Biochemist: Which surface of RecX, a regulatory protein from Pseudomonadota, does this 75-residue minibinder cover?

The target sequence is: MSEADKARQALYATVTRQIESNTPPAAGKAMKRLREKGYSDEQAMGLIAAALSHEMTTVMKSGTTYNAARYAKSLDRLPKLPWSKA

The starting binder is: SNDEEWYEMFVEVVERLIEIVENNVEKLDEESLKFFIDIAEFLKEVMKSYKDEEHVEKLKKALKILKKYYKKKKQ

This is the structural model for those sequences.
């Protein structure tokens, strides 16, 4: 298993934790909404993980600024990915 | 190789997270604290997979601090 695969699995575990804790609420809402739209659990997980990794990268570039509204918006726009409007 | 580039990238992200915690933790709101806890748990598992025990230990310390402040904000 490549190191990229290990990192992806760790990212999926993080998404699962967010959904299970309902924190942020938008993560669980996105999973439910994507399932209702016909996405498989794996497809929905991958999309949510992409939004999470994008927010993580954004925060690390900006320093201390996590924007909960920005992350929630990225999740609410799925399956549209956050970089698609750039 | 590709593995070394990934490792170096993750180390940089870990070091950045630790800096944020050391310099700014008291300024973080509840939502930010929860987000940084999630990221630190993720990075800890990544560093474990690379057997980088030094950064795993640093992440454990950062997590302890983050969780302490998160608990305060929830009260």
């Amino acid at each position: 298993m490549s190191e990229a695969d290990k990192a992806r699995q760790a990212l999926y575990a993080t998404v699962t934790r967010q959904i299970e804790s309902n924190t942020p609420p938008a993560a669980g809402k996105a999973m439910k909404r994507l399932r209702e739209k016909g996405y498989s659990d794996e497809q929905a997980m991958g999309l949510i993980a992409a939004a999470l990794s994008h927010e993580m990268t954004t925060v690390m570039k900006s320093g201390t600024t996590y924007n909960a509204a920005r992350y929630a918006k990225s999740l609410d726009r799925l399956p549209k990915l956050p970089w698609s409007k750039a | 190789s590709n593995d070394e580039e990934w490792y170096e990238m993750f180390v940089e992200v870990v070091e950045r997270l630790i800096e944020i915690v050391e310099n700014n933790v008291e300024k973080l709101d509840e939502e930010s604290l929860k987000f940084f806890i999630d990221i630190a748990e993720f990075l800890k598992e990544v560093m474990k997979s690379y057997k980088d025990e030094e950064h795993v230990e640093k992440l454990k310390k950062a997590l302890k601090i983050l969780k302490k402040y998160y608990k305060k904000k929830k009260q």

Structural biologist: A mostly helical face. The binder's first two helices lie across the target's Ala7, Ala10, Leu11, Leu52, Met56, Val59 and Met60, with polar residues such as Glu3, Lys6 and Gln18 alongside. Every structure and binding outcome here is computed, not measured.

Biochemist: The first design changes glutamate 41 to glutamine in the binder's second helix, where Glu41 grazes the target's Arg17. Is predicted binding improved?

Structural biologist: No, it is on a par, so the starting design remains the parent. Gln41 rests against Arg17 and hydrogen-bonds to it, but that may only make up for the lost charge attraction.

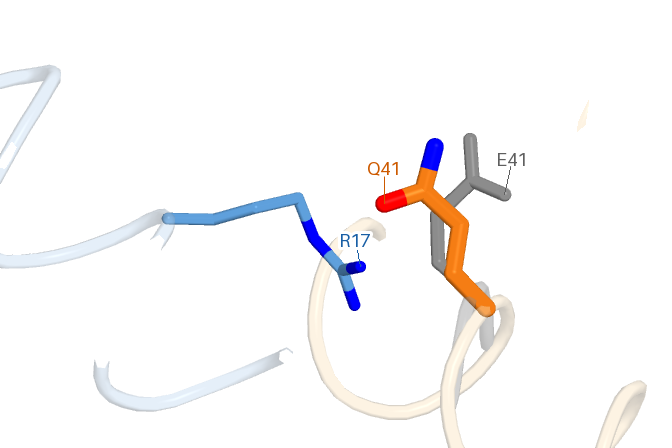
Glutamate 41 to glutamine near the target's Arg17, with the old side chain gray, the new one orange and target residues blue. Each close-up shows one of several predicted models, with close polar atoms joined by dashes; the description keeps to bonds found in a majority of the models.

Biochemist: Phe36, in the same helix, lies against the target's Val59 and Met60. Does phenylalanine 36 to valine make a weaker binder?

Structural biologist: Yes, a weaker one in the prediction, with no reliable placement on the target. Valine is probably too short to cover that hydrophobic patch.

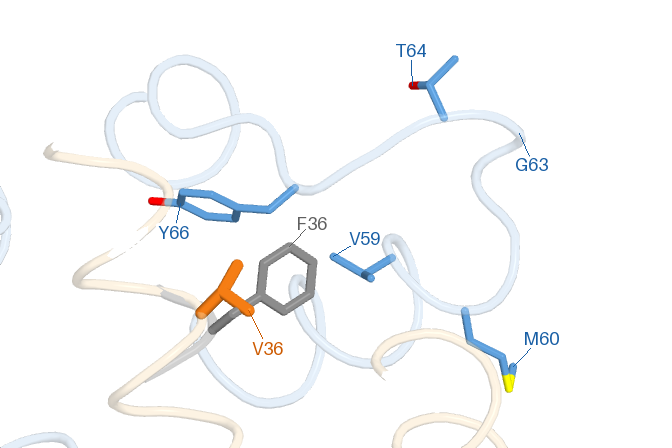
Phenylalanine 36 to valine, with the target's Val59, Met60 and Tyr66.

Biochemist: In the first helix, Val13 touches the target's Met60. Does valine 13 to leucine improve affinity?

Structural biologist: Yes, predicted affinity improves greatly, and this becomes the parent. Leu13 keeps Met60 and also reaches the target's Lys61. Its extra length probably fills the space better, and leucine suits a helix more than valine does.

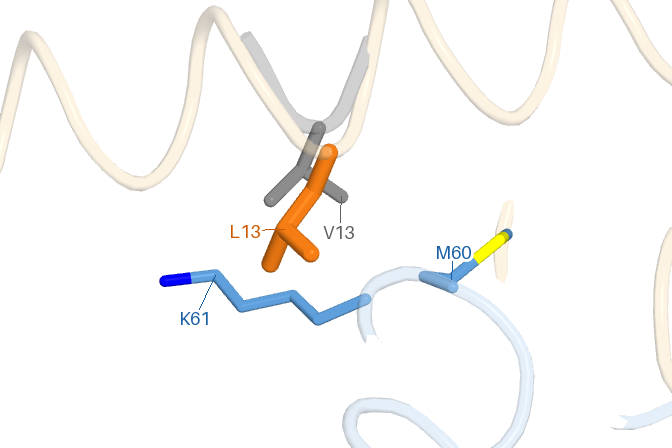
Valine 13 to leucine, with the target's Met60 and Lys61.

Biochemist: The binder's Asp38 hydrogen-bonds to the target's Gln18. How is binding affected by aspartate 38 to glutamate?

Structural biologist: Very negatively in the model, which finds no convincing bound arrangement. The charge is unchanged, so the extra methylene likely pushes the carboxylate out of position.

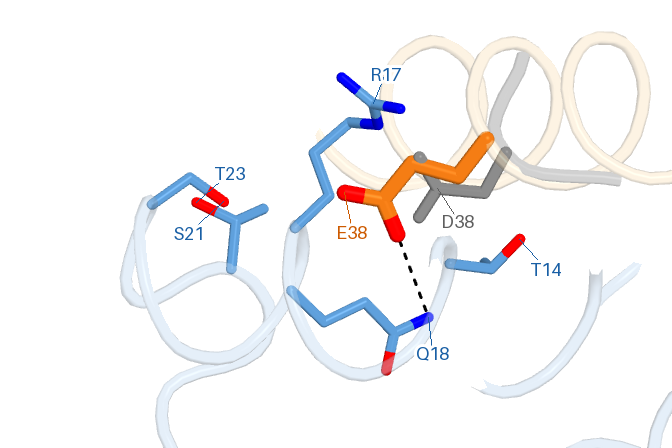
Aspartate 38 to glutamate, with the target's Thr14, Arg17 and Gln18.

Biochemist: Glu31 touches the target's Ala68, while Phe35 nestles among its Leu52, Glu55, Met56 and Tyr66. With glutamate 31 to lysine and phenylalanine 35 to tyrosine together, should we expect improvement?

Structural biologist: No, expect a steep decline, with the docking left uncertain. Burying a hydroxyl in that pocket could be costly, but the charge reversal comes with it, so neither can be blamed alone.

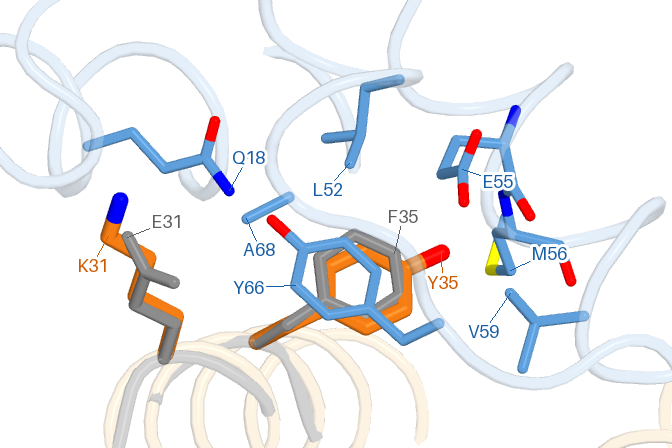
Glutamate 31 to lysine and phenylalanine 35 to tyrosine, laid onto the earlier design's pose, with the target's Leu52, Met56, Tyr66 and Ala68.

Biochemist: Glu12, in the first helix, just brushes the target's Lys61. Does glutamate 12 to glutamine reduce affinity?

Structural biologist: No, it leaves predicted affinity about as it is, and the parent stays. Gln12 makes no consistent contact, suggesting that this peripheral charge contributes little.

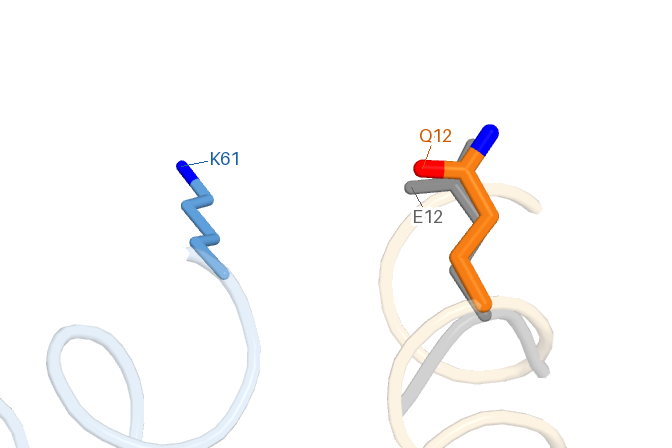
Glutamate 12 to glutamine, with the target's Lys61.

Biochemist: The binder's Leu17 also leans on the target's Met60. Does leucine 17 to arginine improve binding over the parent?

Structural biologist: No, computed binding declines sharply, and no dependable complex emerges. Arginine probably brings a charge where the methionine needs nonpolar company.

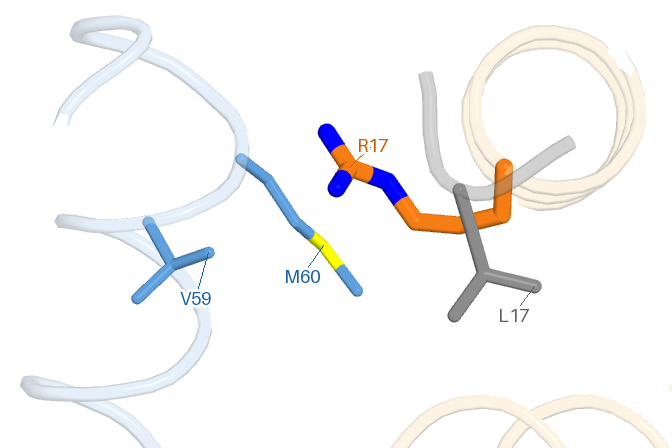
Leucine 17 to arginine, with the target's Val59 and Met60.

Biochemist: The binder's Asp3 skims the target's Glu3, and its Phe42 sits on the target's Ala10, Leu11 and Met56. Do aspartate 3 to glutamate and phenylalanine 42 to glutamine make a weaker binder?

Structural biologist: Yes, a far weaker one is predicted, without a settled position. Replacing a central aromatic ring with a polar amide is the likelier cause, though the pair isn't separated.

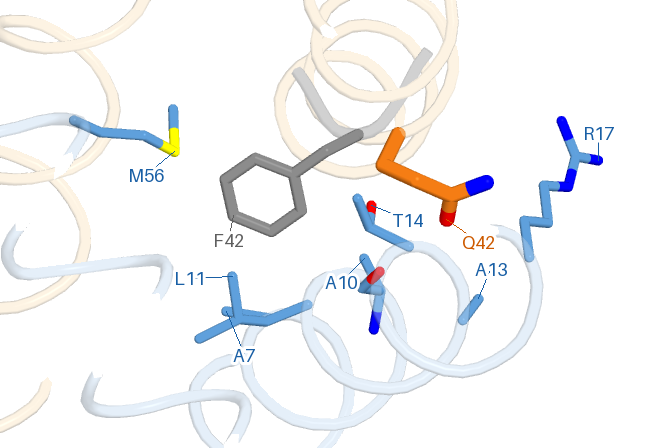
Phenylalanine 42 to glutamine, with the target's Ala10, Leu11 and Met56.

Biochemist: Ser32, early in the second helix, lightly touches the target's Tyr66 in this parent. Does serine 32 to tyrosine improve affinity?

Structural biologist: No, predicted affinity drops a long way, and the binder can't be placed with confidence. There may be no room for a large ring beside that target loop.

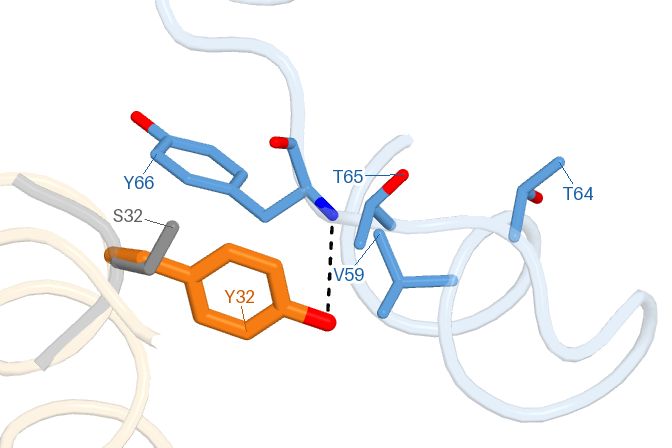
Serine 32 to tyrosine, with the target's Val59, Thr64 and Tyr66.

Biochemist: Farther along that helix, Tyr50 rests on the target's Glu3. How does tyrosine 50 to proline affect binding?

Structural biologist: Negatively, by a wide computed margin. Pro50 hardly reaches Glu3, and the binder's Ser49 loses the target's Lys6. Proline lacks the backbone hydrogen a helix needs, so it probably distorts this end besides removing the ring.

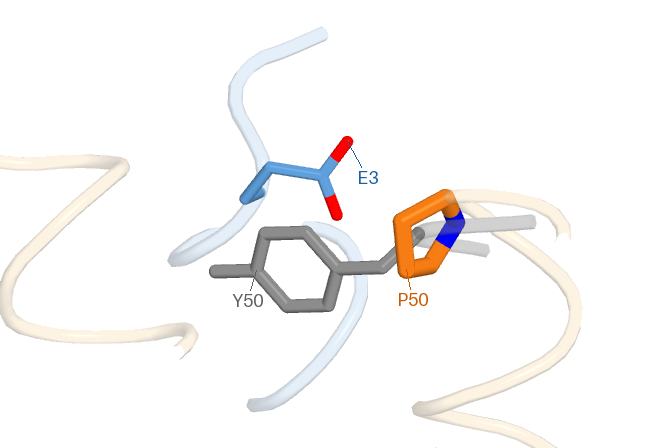
Tyrosine 50 to proline, with the target's Glu3.

Biochemist: In the parent, Ser49 hydrogen-bonds to the target's Glu3 and touches its Lys6. Should we expect serine 49 to glutamine to improve the binder?

Structural biologist: No, expect a large decline. Gln49 keeps Lys6 but loses the hydrogen bond, while the binder's Glu45 gains contact with the target's Ala10. Perhaps the flexible amide offers nothing here to replace what serine provides.

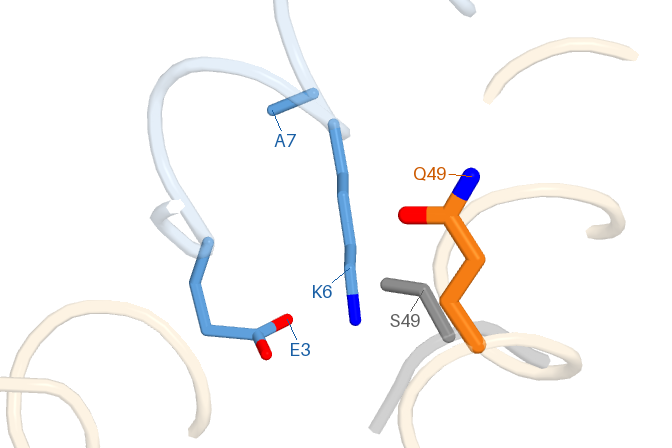
Serine 49 to glutamine, with the target's Glu3, Lys6 and Ala7.

Biochemist: Phe10, in the first helix, covers the target's Ala7. Does phenylalanine 10 to asparagine reduce affinity?

Structural biologist: Yes, it reduces predicted affinity greatly, leaving no trustworthy binding mode. Alanine's small side chain leaves space that a ring can fill, and a short polar amide presumably can't.

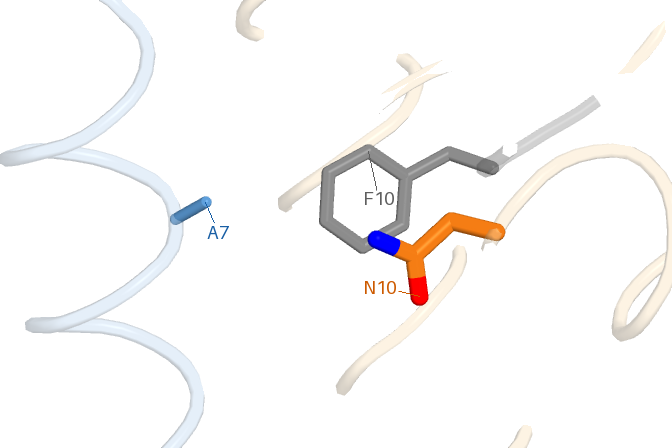
Phenylalanine 10 to asparagine, with the target's Ala7.

Biochemist: Back at Ser49, with its bond to the target's Glu3 and contact with Lys6, does serine 49 to isoleucine improve binding?

Structural biologist: Yes, modelled binding improves greatly, giving a new parent. Ile49 lies against both Glu3 and Lys6, and the binder's Phe42 gains the target's Thr14. The hydrogen bond is therefore dispensable. Isoleucine probably covers the carbon stems of those charged side chains in a way glutamine doesn't.

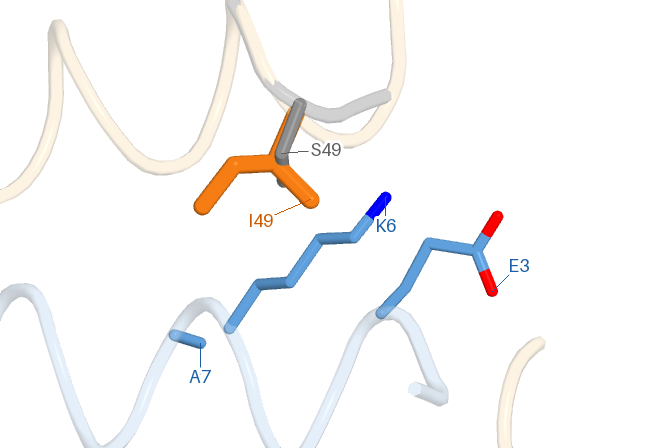
Serine 49 to isoleucine, with the target's Glu3, Lys6 and Ala7.

Biochemist: The binder's Arg16 lies along the target's Met60 and hydrogen-bonds to its backbone, while Ser32 now rests against the target's Tyr66. Do arginine 16 to valine and serine 32 to threonine make a weaker binder?

Structural biologist: Yes, much weaker by prediction. Val16 loses the hydrogen bond and scarcely meets Met60, whereas Thr32 keeps Tyr66. That points toward the arginine, although threonine could contribute.

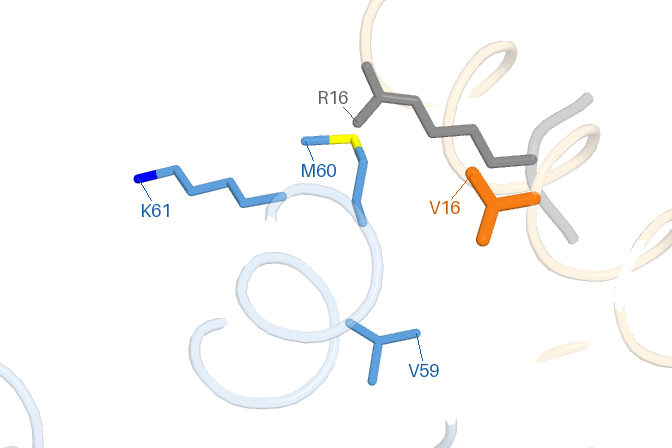
Arginine 16 to valine, with the target's Val59, Met60 and Lys61.

Biochemist: Asp38 bonds to the target's Gln18, and Ile49 covers its Glu3 and Lys6. Do aspartate 38 to tryptophan and isoleucine 49 to proline improve affinity?

Structural biologist: No, computed affinity drops steeply, and the complex becomes uncertain. Either could be responsible: tryptophan may crowd a site that already disfavors glutamate, and proline may disrupt the helix.

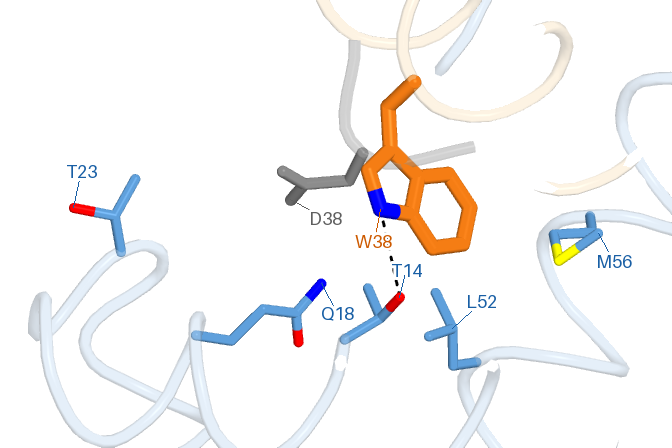
Aspartate 38 to tryptophan, with the target's Thr14, Gln18 and Met56.

Biochemist: Trp6, in the first helix, grazes the target's Ala4, and Lys34, in the second, touches its loop residue Thr23. How is binding affected by tryptophan 6 to leucine with lysine 34 to alanine?

Structural biologist: Positively, in the prediction, and both mutations pass into the new parent. Leu6 settles onto Ala4, while Ala34 keeps only a glancing contact with Thr23. The target's Thr14 now meets the binder's Asp38 instead of Phe42. Smaller side chains may let the helices seat better, but the credit can't be divided.

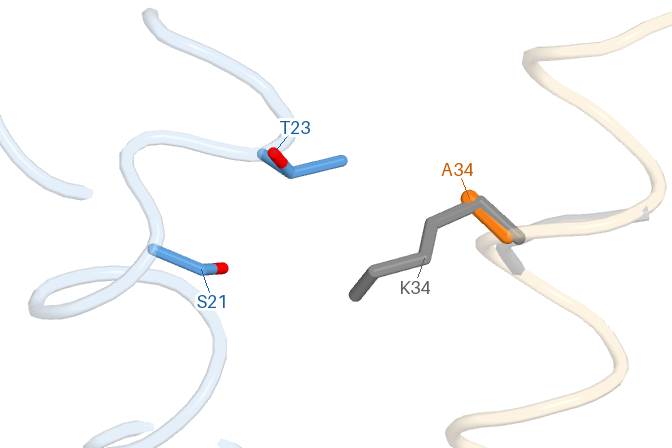
Lysine 34 to alanine, with the target's Ser21 and Thr23.

Biochemist: Glu31 still touches the target's Ala68. Should we expect improvement from glutamate 31 to alanine?

Structural biologist: No, expect no meaningful change, so the parent stays. Ala31 only brushes the target's Tyr66 and Ala68, suggesting that the glutamate adds little at this edge.

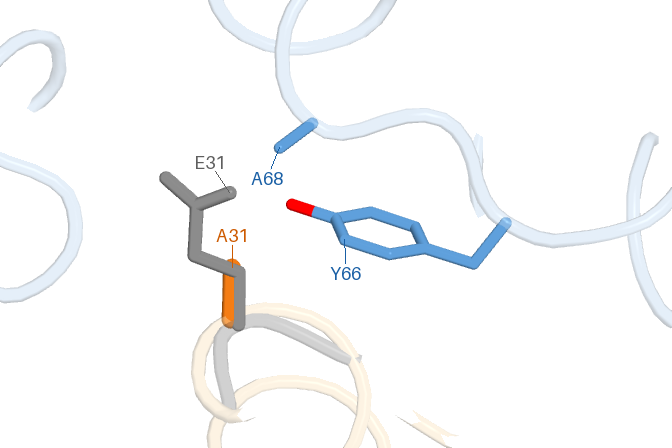
Glutamate 31 to alanine, with the target's Tyr66 and Ala68.

Biochemist: Which design is best overall?

Structural biologist: The one combining valine 13 to leucine, serine 49 to isoleucine, tryptophan 6 to leucine and lysine 34 to alanine. It is predicted to bind far better than the starting design, with a confidently modelled interface.

Its sequence is: SNDEELYEMFVELVERLIEIVENNVEKLDEESLAFFIDIAEFLKEVMKIYKDEEHVEKLKKALKILKKYYKKKKQ

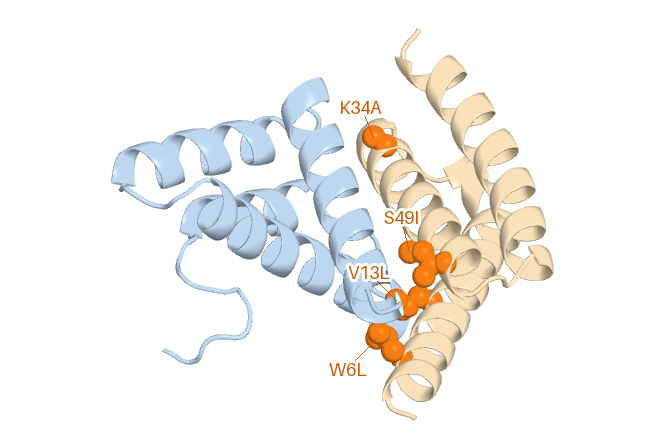
The final complex, with the target pale blue, the binder pale orange and side chains that differ from the start as orange spheres.

Biochemist: So what does this target want from a binder?

Structural biologist: The predictions favor broad hydrophobic coverage. The binder's Leu13, Leu17, Phe36 and Ile39 surround the target's Met60. Phe10 covers the target's Ala7, Phe42 its Ala10, Leu11 and Met56, and Phe35 the pocket by its Leu52 and Tyr66, though the evidence for Phe35 and Phe42 comes from paired mutations. At one end, Ile49 and Tyr50 suit the target's Glu3, with Ile49 also covering Lys6.

The polar contacts appear to need the right reach. The binder's short Asp38 hydrogen-bonds to the target's Gln18 and, in the final design, forms a salt bridge with Arg17, while the long Arg16 reaches the Met60 backbone. Binder positions 12, 31 and 41 tolerate losing their charge. The predictions argue against shrinking the hydrophobic anchors or making them polar, lengthening Asp38, putting a bulky ring at 32 or glutamine at 49, and introducing proline into the second helix.